# Designing a nanobody against acylphosphatase

The target is acylphosphatase from Apocrita: MQAVDDPLCREPLISVEFEVFGKVQGVYFPKYVKDICLQLKICGWVKNSKTGTILGKMQGPRALVDQMAQWLTSVGSPGSEIHHCEFTNWETVTKQQYQGFMIRF

The starting nanobody, numbered sequentially along its chain: DVQLVESGGGLVQAGGSLRLSCAASGFTSSTSFEYWGRQAPGKGREWVSGIMVLIGYTAYASSVKGRFTISRDNAKNTLYLQMNNLKPEDTALYYCVKLATYYSSSSGSGYVLPYWGQGTQVTVSS

The predicted pose of the binder on its target:
């Protein structure tokens, strides 16, 4: 029987870019992303794109980035309607490259 | 092999309570976003409540906030939905979902895919 591992214990650090499609602007989506990512200790940035999507980049332990990707795909901010989410440039990194999580304009 | 089994549904009068359970097996990772959805006859699927396993973050659809409580027993790998003050509008097939993330290091692409249970019926009589 394996001991139960602490899921926040030393995970590979992952970097990924995301784009969320749907009725996702004007519903405080970037604020929710920032607040959740700060709580999860995920660094990066998010913004409203010029084409009506939510764009961003997030970096953190694999387990936490996975949960955030799942939130971006299935939940979103209240009032949002998510049609799909793309994840690109998914890679392992040696350190988090941003201080905190910021909304860009 | 991944398996999700819901239980705890049934017939209940308006104002009553039920607790739904979703037992999971076959997952190789203890990390996933989990949620309950429901589907009433002739309607589309509705997201009800979700939880981020690692930090216990919870969220609720406005139609159930204050009446439903999501929780998890990590030792039993079981997700719960406590439903209080049930209304006829809550009548639906309730199903749990666990999400998984897949990626390719060669392409850098990632995908989030759901694993679904078969559901448990909740019927609320007036």
């Amino acid at each position: 029987m394996q001991a139960v591992d602490d899921p926040l214990c030393r995970e590979p650090l992952i970097s990924v870019e995301f784009e969320v499609f749907g009725k996702v602007q004007g519903v405080y989506f970037p604020k929710y992303v920032k607040d959740i990512c700060l709580q999860l200790k995920i660094c990066g940035w998010v913004k409203n794109s010029k084409t009506g999507t939510i764009l961003g980049k997030m970096q953190g332990p694999r387990a936490l980035v996975d949960q955030m990707a799942q939130w971006l795909t299935s939940v979103g901010s209240p009032g949002s309607e998510i049609h799909h989410c793309e994840f690109t440039n998914w890679e392992t990194v040696t350190k988090q490259q941003y201080q905190g999580f910021m909304i860009r304009f | 092999d991944v398996q999700l089994v819901e239980s705890g549904g049934g017939l209940v009068q308006a104002g009553g309570s039920l607790r739904l359970s979703c037992a999971a097996s076959g997952f190789t990772s203890s990390t996933s976003f989990e949620y309950w959805g429901r589907q009433a006859p002739g309607k589309g699927r509705e997201w009800v409540s979700g939880i981020m396993v690692l930090i216990g973050y919870t969220a609720y659809a406005s139609s159930v906030k204050g009446r439903f409580t999501i929780s998890r027993d990590n030792a039993k790998n079981t997700l719960y939905l406590q439903m209080n003050n049930l209304k006829p509008e809550d009548t639906a097939l309730y199903y749990c979902v666990k999400l998984a993330t897949y990626y390719s290091s060669s392409s850098g692409s990632g995908y989030v895919l759901p694993y679904w249970g078969q559901g448990t019926q909740v019927t609320v009589s007036s």

Every structure and outcome here is a model's prediction, not an experimental result.

## Design 1: Y to D at position 103

Problem: The starting nanobody is the baseline, and its Y103, in CDR3, lies against target R62 and W90. Is predicted binding preserved, improved or reduced by this substitution?

Solution: Greatly reduced, with no reliable pose. A short, charged aspartate probably cannot replace the ring's broad contact.

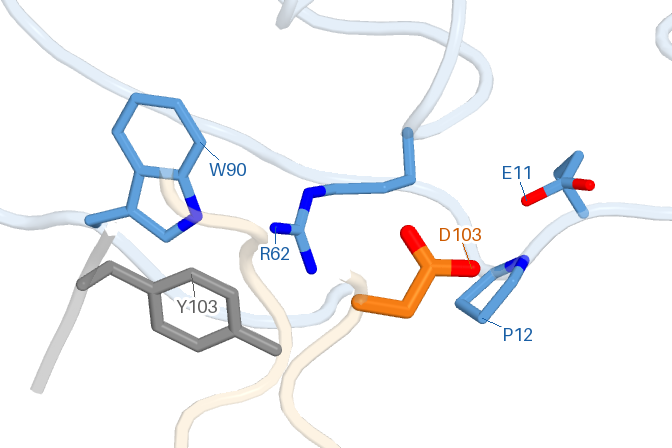
Y to D at position 103, overlaid on the baseline pose near target R62 and W90, with the old side chain gray, the new orange and target residues blue. Here and below, any dashes link polar atoms that lie close in one sampled model; the text goes by what most predictions agree on, which may be fewer bonds.

## Design 2: T to N at position 101

Problem: CDR3's T101 touches target D66 and W90 and hydrogen-bonds to R62 and Q70. Would asparagine be a predicted gain or loss?

Solution: Neither, so the baseline stays. N101 keeps the bond to target Q70 and adds one to D66's backbone, perhaps offsetting lost contacts with R62 and W90.

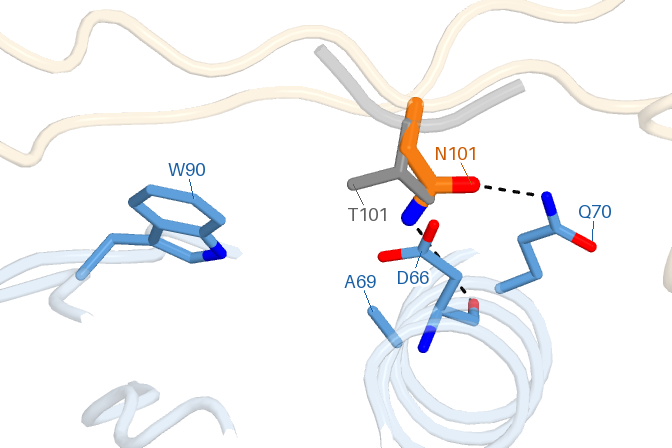
T to N at position 101, near target D66 and Q70.

## Design 3: S to T at position 107, L to P at 113, P to R at 114

Problem: None of these CDR3 residues touches the target steadily. Does the variant gain or lose predicted affinity?

Solution: It loses heavily and has no dependable pose. Contacts do not explain this, though moving a rigid proline may reshape the loop.

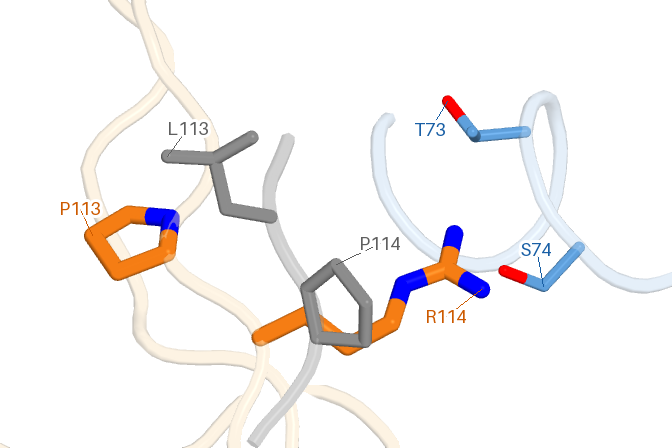
L to P at position 113 and P to R at 114, overlaid on the baseline pose near target T73 and S74.

## Design 4: L to T at position 99, A to L at 100, G to L at 108

Problem: In CDR3, L99 contacts target Q70, A100 grazes it, and G108 pairs backbones with target N89 and W90. Claim: variant and baseline are predicted to bind about equally. True or false?

Solution: False; the variant is predicted to bind far worse, and its placement is uncertain. Packing around target Q70 may be disturbed, but no substitution is isolated.

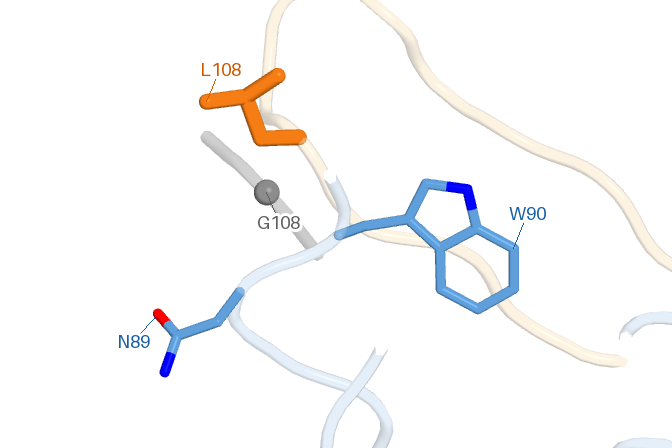
G to L at position 108, near target N89 and W90.

## Design 5: T to N at position 31, G to L at 108

Problem: CDR1's T31 rests on target A63, while G108 offers target N89 and W90 only its backbone. Is this variant predicted to bind more strongly?

Solution: Yes, and it becomes the baseline. N31 brushes target A63 and Q67, while L108 keeps the backbone bonds and leans on W90. Either could help, but leucine's tolerance here suggests that design 4 suffered from its changes at 99 or 100.

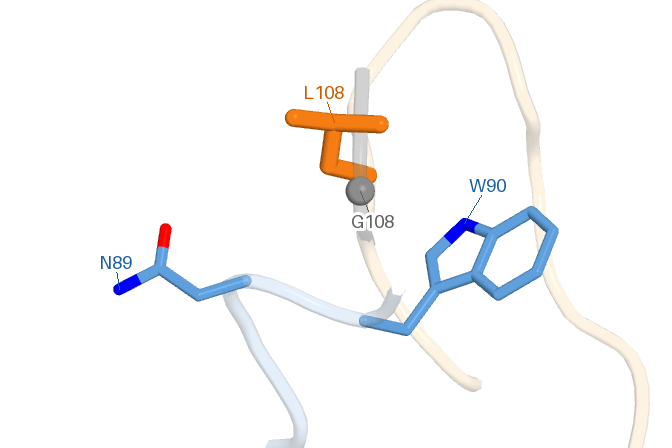
G to L at position 108, beside target N89 and W90.

## Design 6: L to A at position 54

Problem: CDR2's L54 sits against target A63 and Q67. Does alanine preserve, improve or reduce predicted binding?

Solution: It improves it and is carried forward. A54 only skims target L40, L64 and Q67, but the binder's M52 now reaches target L40, and its Y57 hydrogen-bonds to target W71. Less bulk may let the loop settle against the helices.

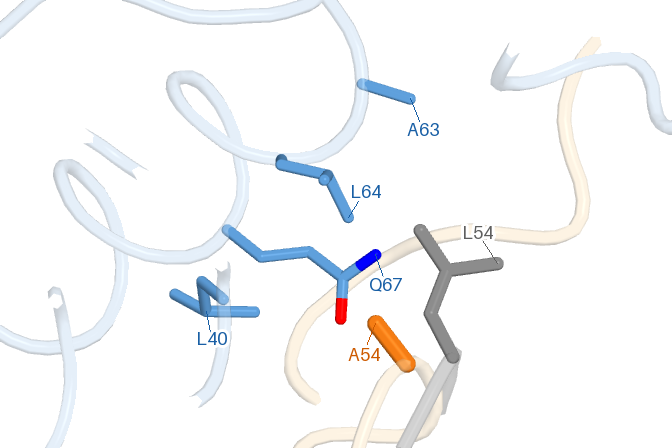
L to A at position 54, near target L40, A63, L64 and Q67.

## Design 7: V to A at position 53, I to E at 55

Problem: In CDR2, V53 grazes target Q67, and I55 rests on target Q39 and L40. Would this pair be a predicted gain or loss?

Solution: A large loss, without a reliable pose. A charge beside the target's hydrophobic L40 may be costly, though trimming V53 could also matter.

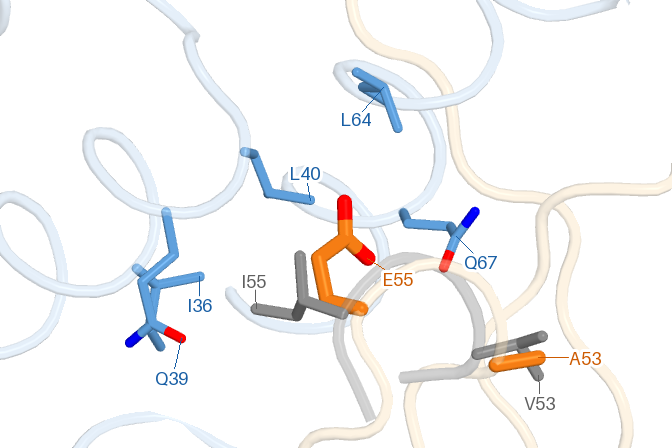
V to A at position 53 and I to E at 55, overlaid on the baseline pose near target Q39, L40 and Q67.

## Design 8: F to Y at position 33, L to R at 108, P to Q at 114

Problem: CDR1's F33 covers target Q70, W71 and V75. In CDR3, L108 pairs backbones with target N89 and W90, and P114 has no lasting contact. Does predicted affinity rise or fall?

Solution: It rises, and all three join the baseline. Y33 stays on target Q70 and V75, R108 adds a salt bridge to E91, and Q114 hydrogen-bonds to S74. The binder's N31 also bonds to target D66. These polar links plausibly help, but the credit cannot be divided.

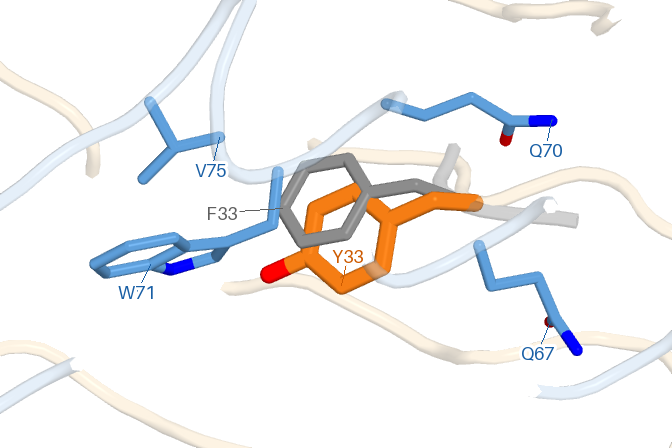
F to Y at position 33, near target Q70, W71 and V75.

## Design 9: L to Y at position 99

Problem: CDR3's L99 lies against target Q70 and S74. Claim: tyrosine leaves predicted binding about equal. True or false?

Solution: False; predicted binding is far worse, and the baseline stands. Y99 adds a hydrogen bond to target S74, but the binder's N31 loses its bonds to target D66 and Q70. The ring may displace its neighbors.

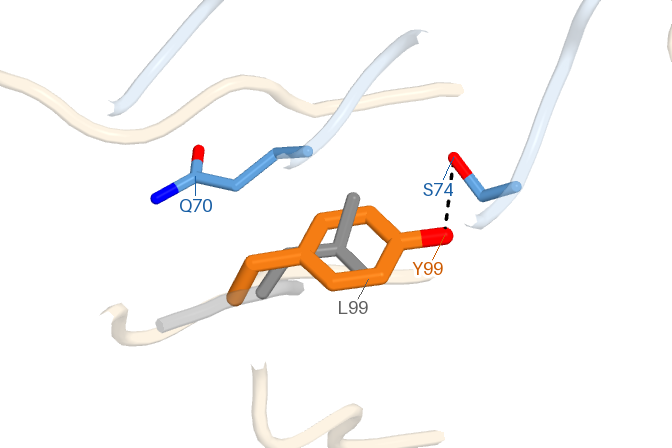
L to Y at position 99, near target Q70 and S74.

## Design 10: Y to W at position 33, A to G at 100, Y to R at 103

Problem: Y33 contacts target Q70 and V75, A100 brushes Q70, and Y103 touches W90 and hydrogen-bonds to D66. Is the variant predicted to bind more strongly?

Solution: No, far more weakly, so it is dropped. The pose shifts: W33 moves to target I36 and W71, G100 bonds to Q70, and R103 finds no stable partner. Both tyrosines may help position the binder, though their effects are not separated here.

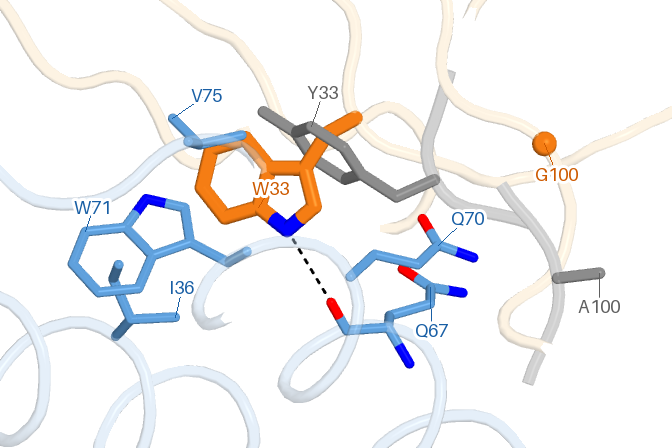
Y to W at position 33 and A to G at 100, near target I36, Q70 and W71.

## Design 11: S to N at position 32, Q to D at 114

Problem: CDR1's S32 skims target Q67 and Q70, and CDR3's Q114 hydrogen-bonds to target S74. Is predicted binding preserved, improved or reduced?

Solution: Sharply reduced, and neither substitution is kept. N32 still only skims the target, and D114, perhaps too short, loses S74. The binder's N31 also lets go of target D66 and Q70.

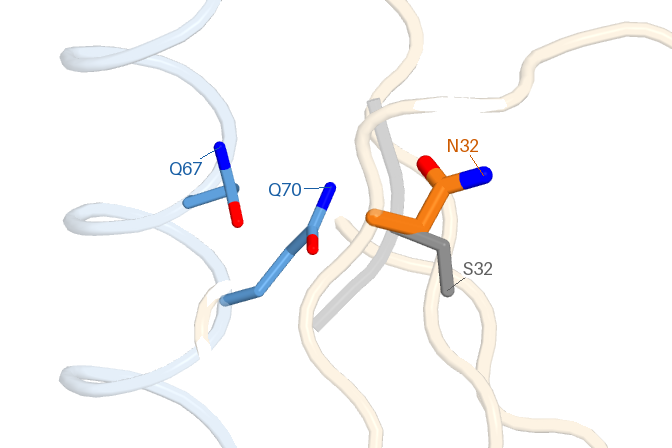
S to N at position 32, near target Q67 and Q70.

## Design 12: G to L at position 110

Problem: CDR3's G110 pairs its backbone with target strand residue F87. Would leucine be a predicted gain or loss?

Solution: A gain, giving a new baseline. L110 keeps the pairing and nestles against target V16, A69 and F87. It probably fills a hydrophobic hollow between strand and helix that glycine leaves empty.

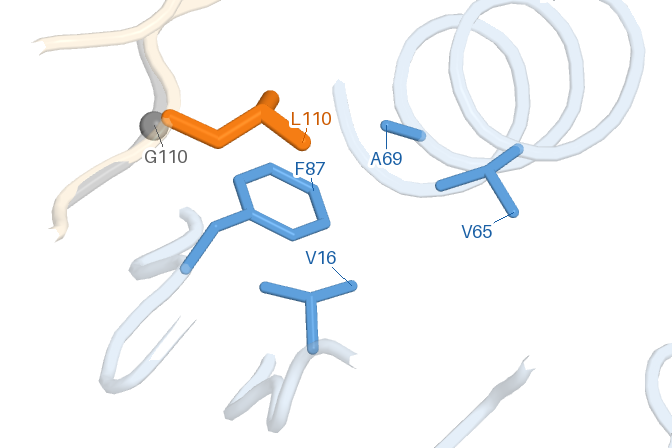
G to L at position 110, near target V16, A69 and F87.

## Design 13: Y to V at position 57, R to K at 108

Problem: CDR2's Y57 hydrogen-bonds to target Q39, while R108 rests on target N89 and bonds to the backbone of N89 and W90. Does the variant gain or lose predicted affinity?

Solution: Neither, so the baseline is unchanged. V57 hardly reaches target Q39, while K108 keeps the backbone pairing and touches W90. The Q39 bond seems dispensable, and lysine an adequate stand-in.

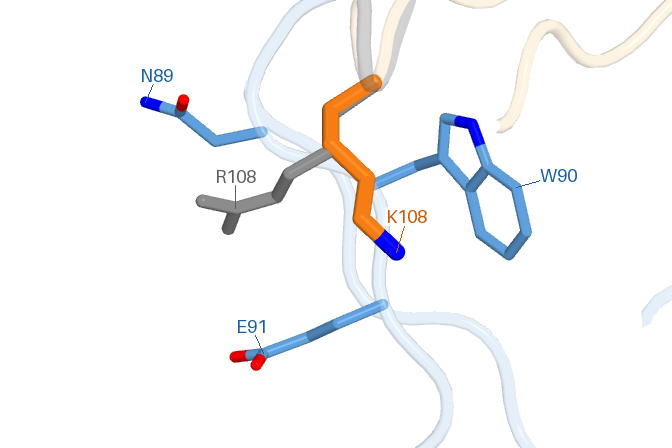
R to K at position 108, near target N89, W90 and E91.

## Design 14: Y to H at position 33

Problem: Y33 covers target Q70, W71 and V75, and its backbone bonds to Q70. Claim: histidine leaves predicted binding about equal. True or false?

Solution: False; predicted binding is far worse, so tyrosine stays. H33 keeps target Q70 and V75 but misses W71. Y33 also lacks that contact in design 8, so the explanation may lie in histidine's smaller, more polar ring.

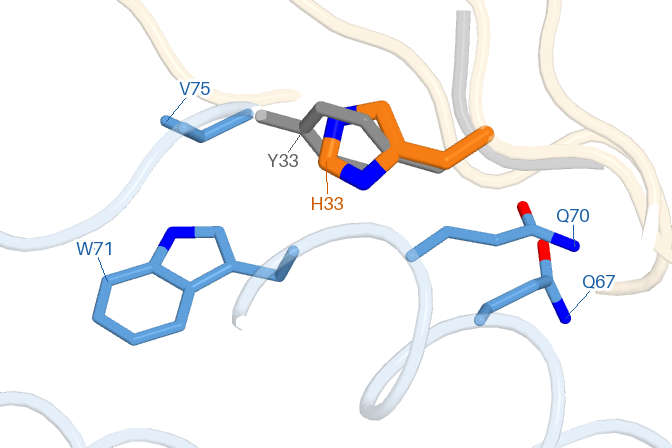
Y to H at position 33, near target Q70, W71 and V75.

## Design 15: Y to N at position 35, V to L at 97

Problem: CDR1's Y35 hydrogen-bonds to target S74 and touches V75, while CDR3's V97 grazes S74. Is the variant predicted to bind more strongly?

Solution: No, much more weakly, and it is set aside. Neither new residue holds a target contact, and the binder's N31 loses its bonds. Asparagine probably lacks tyrosine's reach, although L97 may contribute.

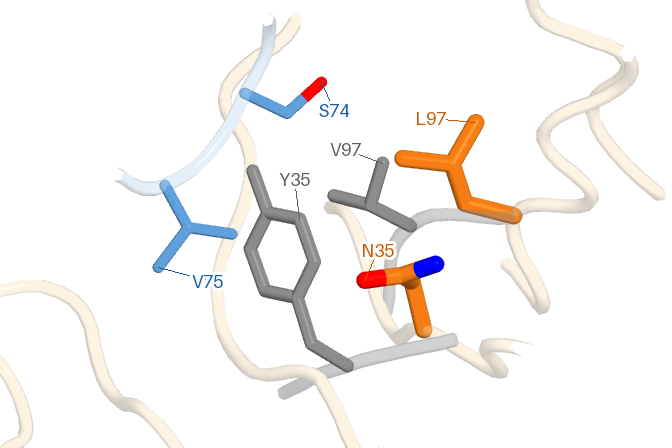
Y to N at position 35 and V to L at 97, near target S74 and V75.

## Design 16: R to G at position 108, L to G at 110

Problem: R108 lies along target N89 and W90, and L110 against V16, A69 and F87. Do glycines preserve, improve or reduce predicted binding?

Solution: They reduce it, so the baseline holds. G108 retains its backbone bonds, but G110 loses its pairing and packing, and the binder's Y103 leaves target I14 and D66. Emptying the hollow is a likely cost, consistent with design 12.

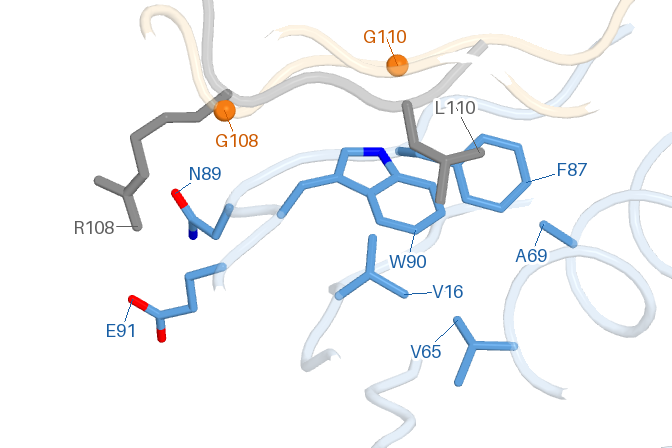
R to G at position 108 and L to G at 110, near target V16, F87, N89 and W90.

## Design 17: N to S at position 31, Y to Q at 33, S to R at 109

Problem: N31 hydrogen-bonds to target D66 and Q70, Y33 covers Q70, W71 and V75, and CDR3's S109 bonds to W90. Would these substitutions be a predicted gain or loss?

Solution: A large loss, and none is kept. R109 adds contact with target T88, but S31 gives up D66, Q33 gives up V75, and the binder's Y35 loses its bonds to target S74. A loosened CDR1 seems the likeliest cause.

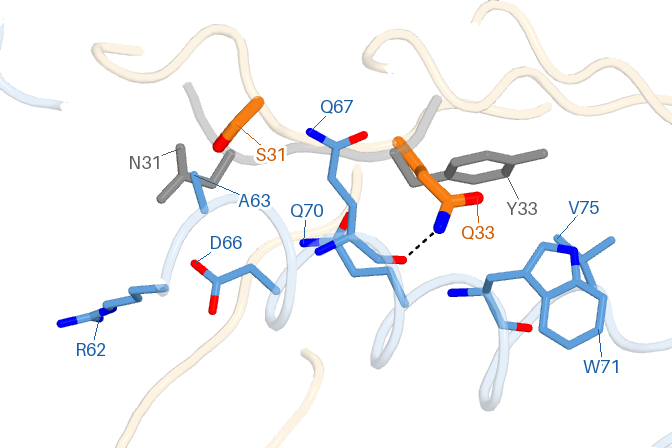
N to S at position 31 and Y to Q at 33, near target D66, Q70, W71 and V75.

## Design 18: Y to M at position 57, T to I at 101

Problem: Y57 hydrogen-bonds to target Q39, and T101 to Q70 and the backbone of D66. Does the variant gain or lose predicted affinity?

Solution: It loses a great deal and is not kept. The pose changes, putting M57 near target F87 and I101 against Q67 and W71. Since V57 and N101 are tolerated in earlier designs, isoleucine's inability to hydrogen-bond through its side chain is a plausible cause, though not isolated.

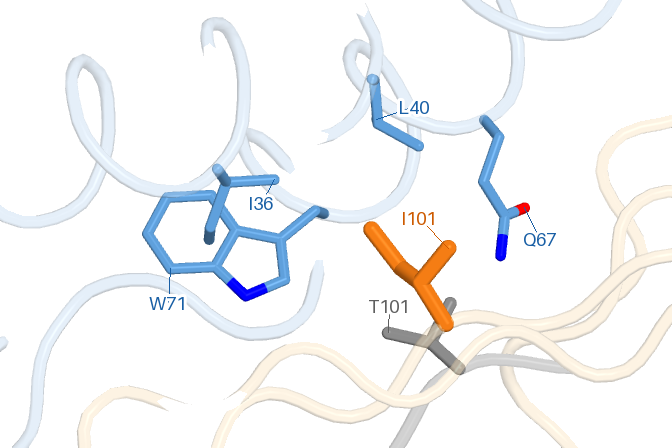
T to I at position 101, with the old binder overlaid on the new pose near target Q67 and W71.

## The best design and what the target wants

Design 12 is the best overall, with a confidently modelled interface and far better predicted binding than the start. It carries N31, Y33, A54, R108, L110 and Q114.

Its sequence: DVQLVESGGGLVQAGGSLRLSCAASGFTSSNSYEYWGRQAPGKGREWVSGIMVAIGYTAYASSVKGRFTISRDNAKNTLYLQMNNLKPEDTALYYCVKLATYYSSSSRSLYVLQYWGQGTQVTVSS

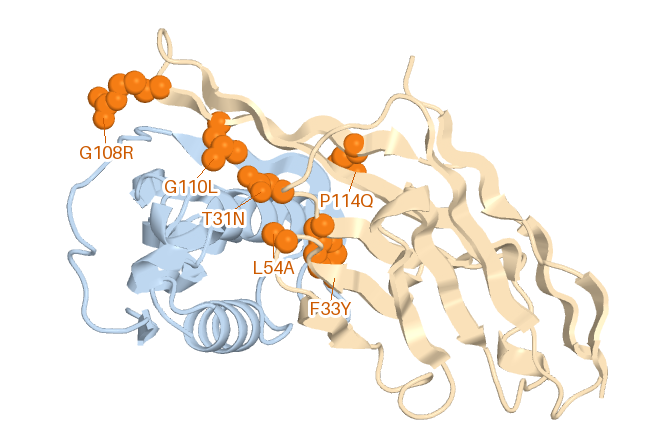
The final complex, with the target pale blue, the binder pale orange and side chains that differ from the start as orange spheres.

The predictions favor a binder that grips the target helix from R62 to V75 and runs CDR3 along target F87 to W90. Along that helix they favor large aromatics, with tyrosine at binder positions 33, 35 and 103, and leucine rather than tyrosine at 99. Polar N31 and T101 suit target D66 and Q70, while Q114 reaches target S74.

Two preferences rest on single substitutions that improve predicted binding: a small residue at binder position 54, and leucine at 110 against target V16, A69 and F87. Position 108 accepts several side chains while keeping its backbone pairing, and 57 seems not to need its ring.

The predictions disfavor aspartate at 103 and histidine at 33. Less certainly, because other substitutions accompany them, they disfavor a charge at 55, a hydrophobic residue at 101 and a relocated proline in CDR3. New contacts are not enough when they cost existing ones, such as the bond from the binder's N31 to target D66.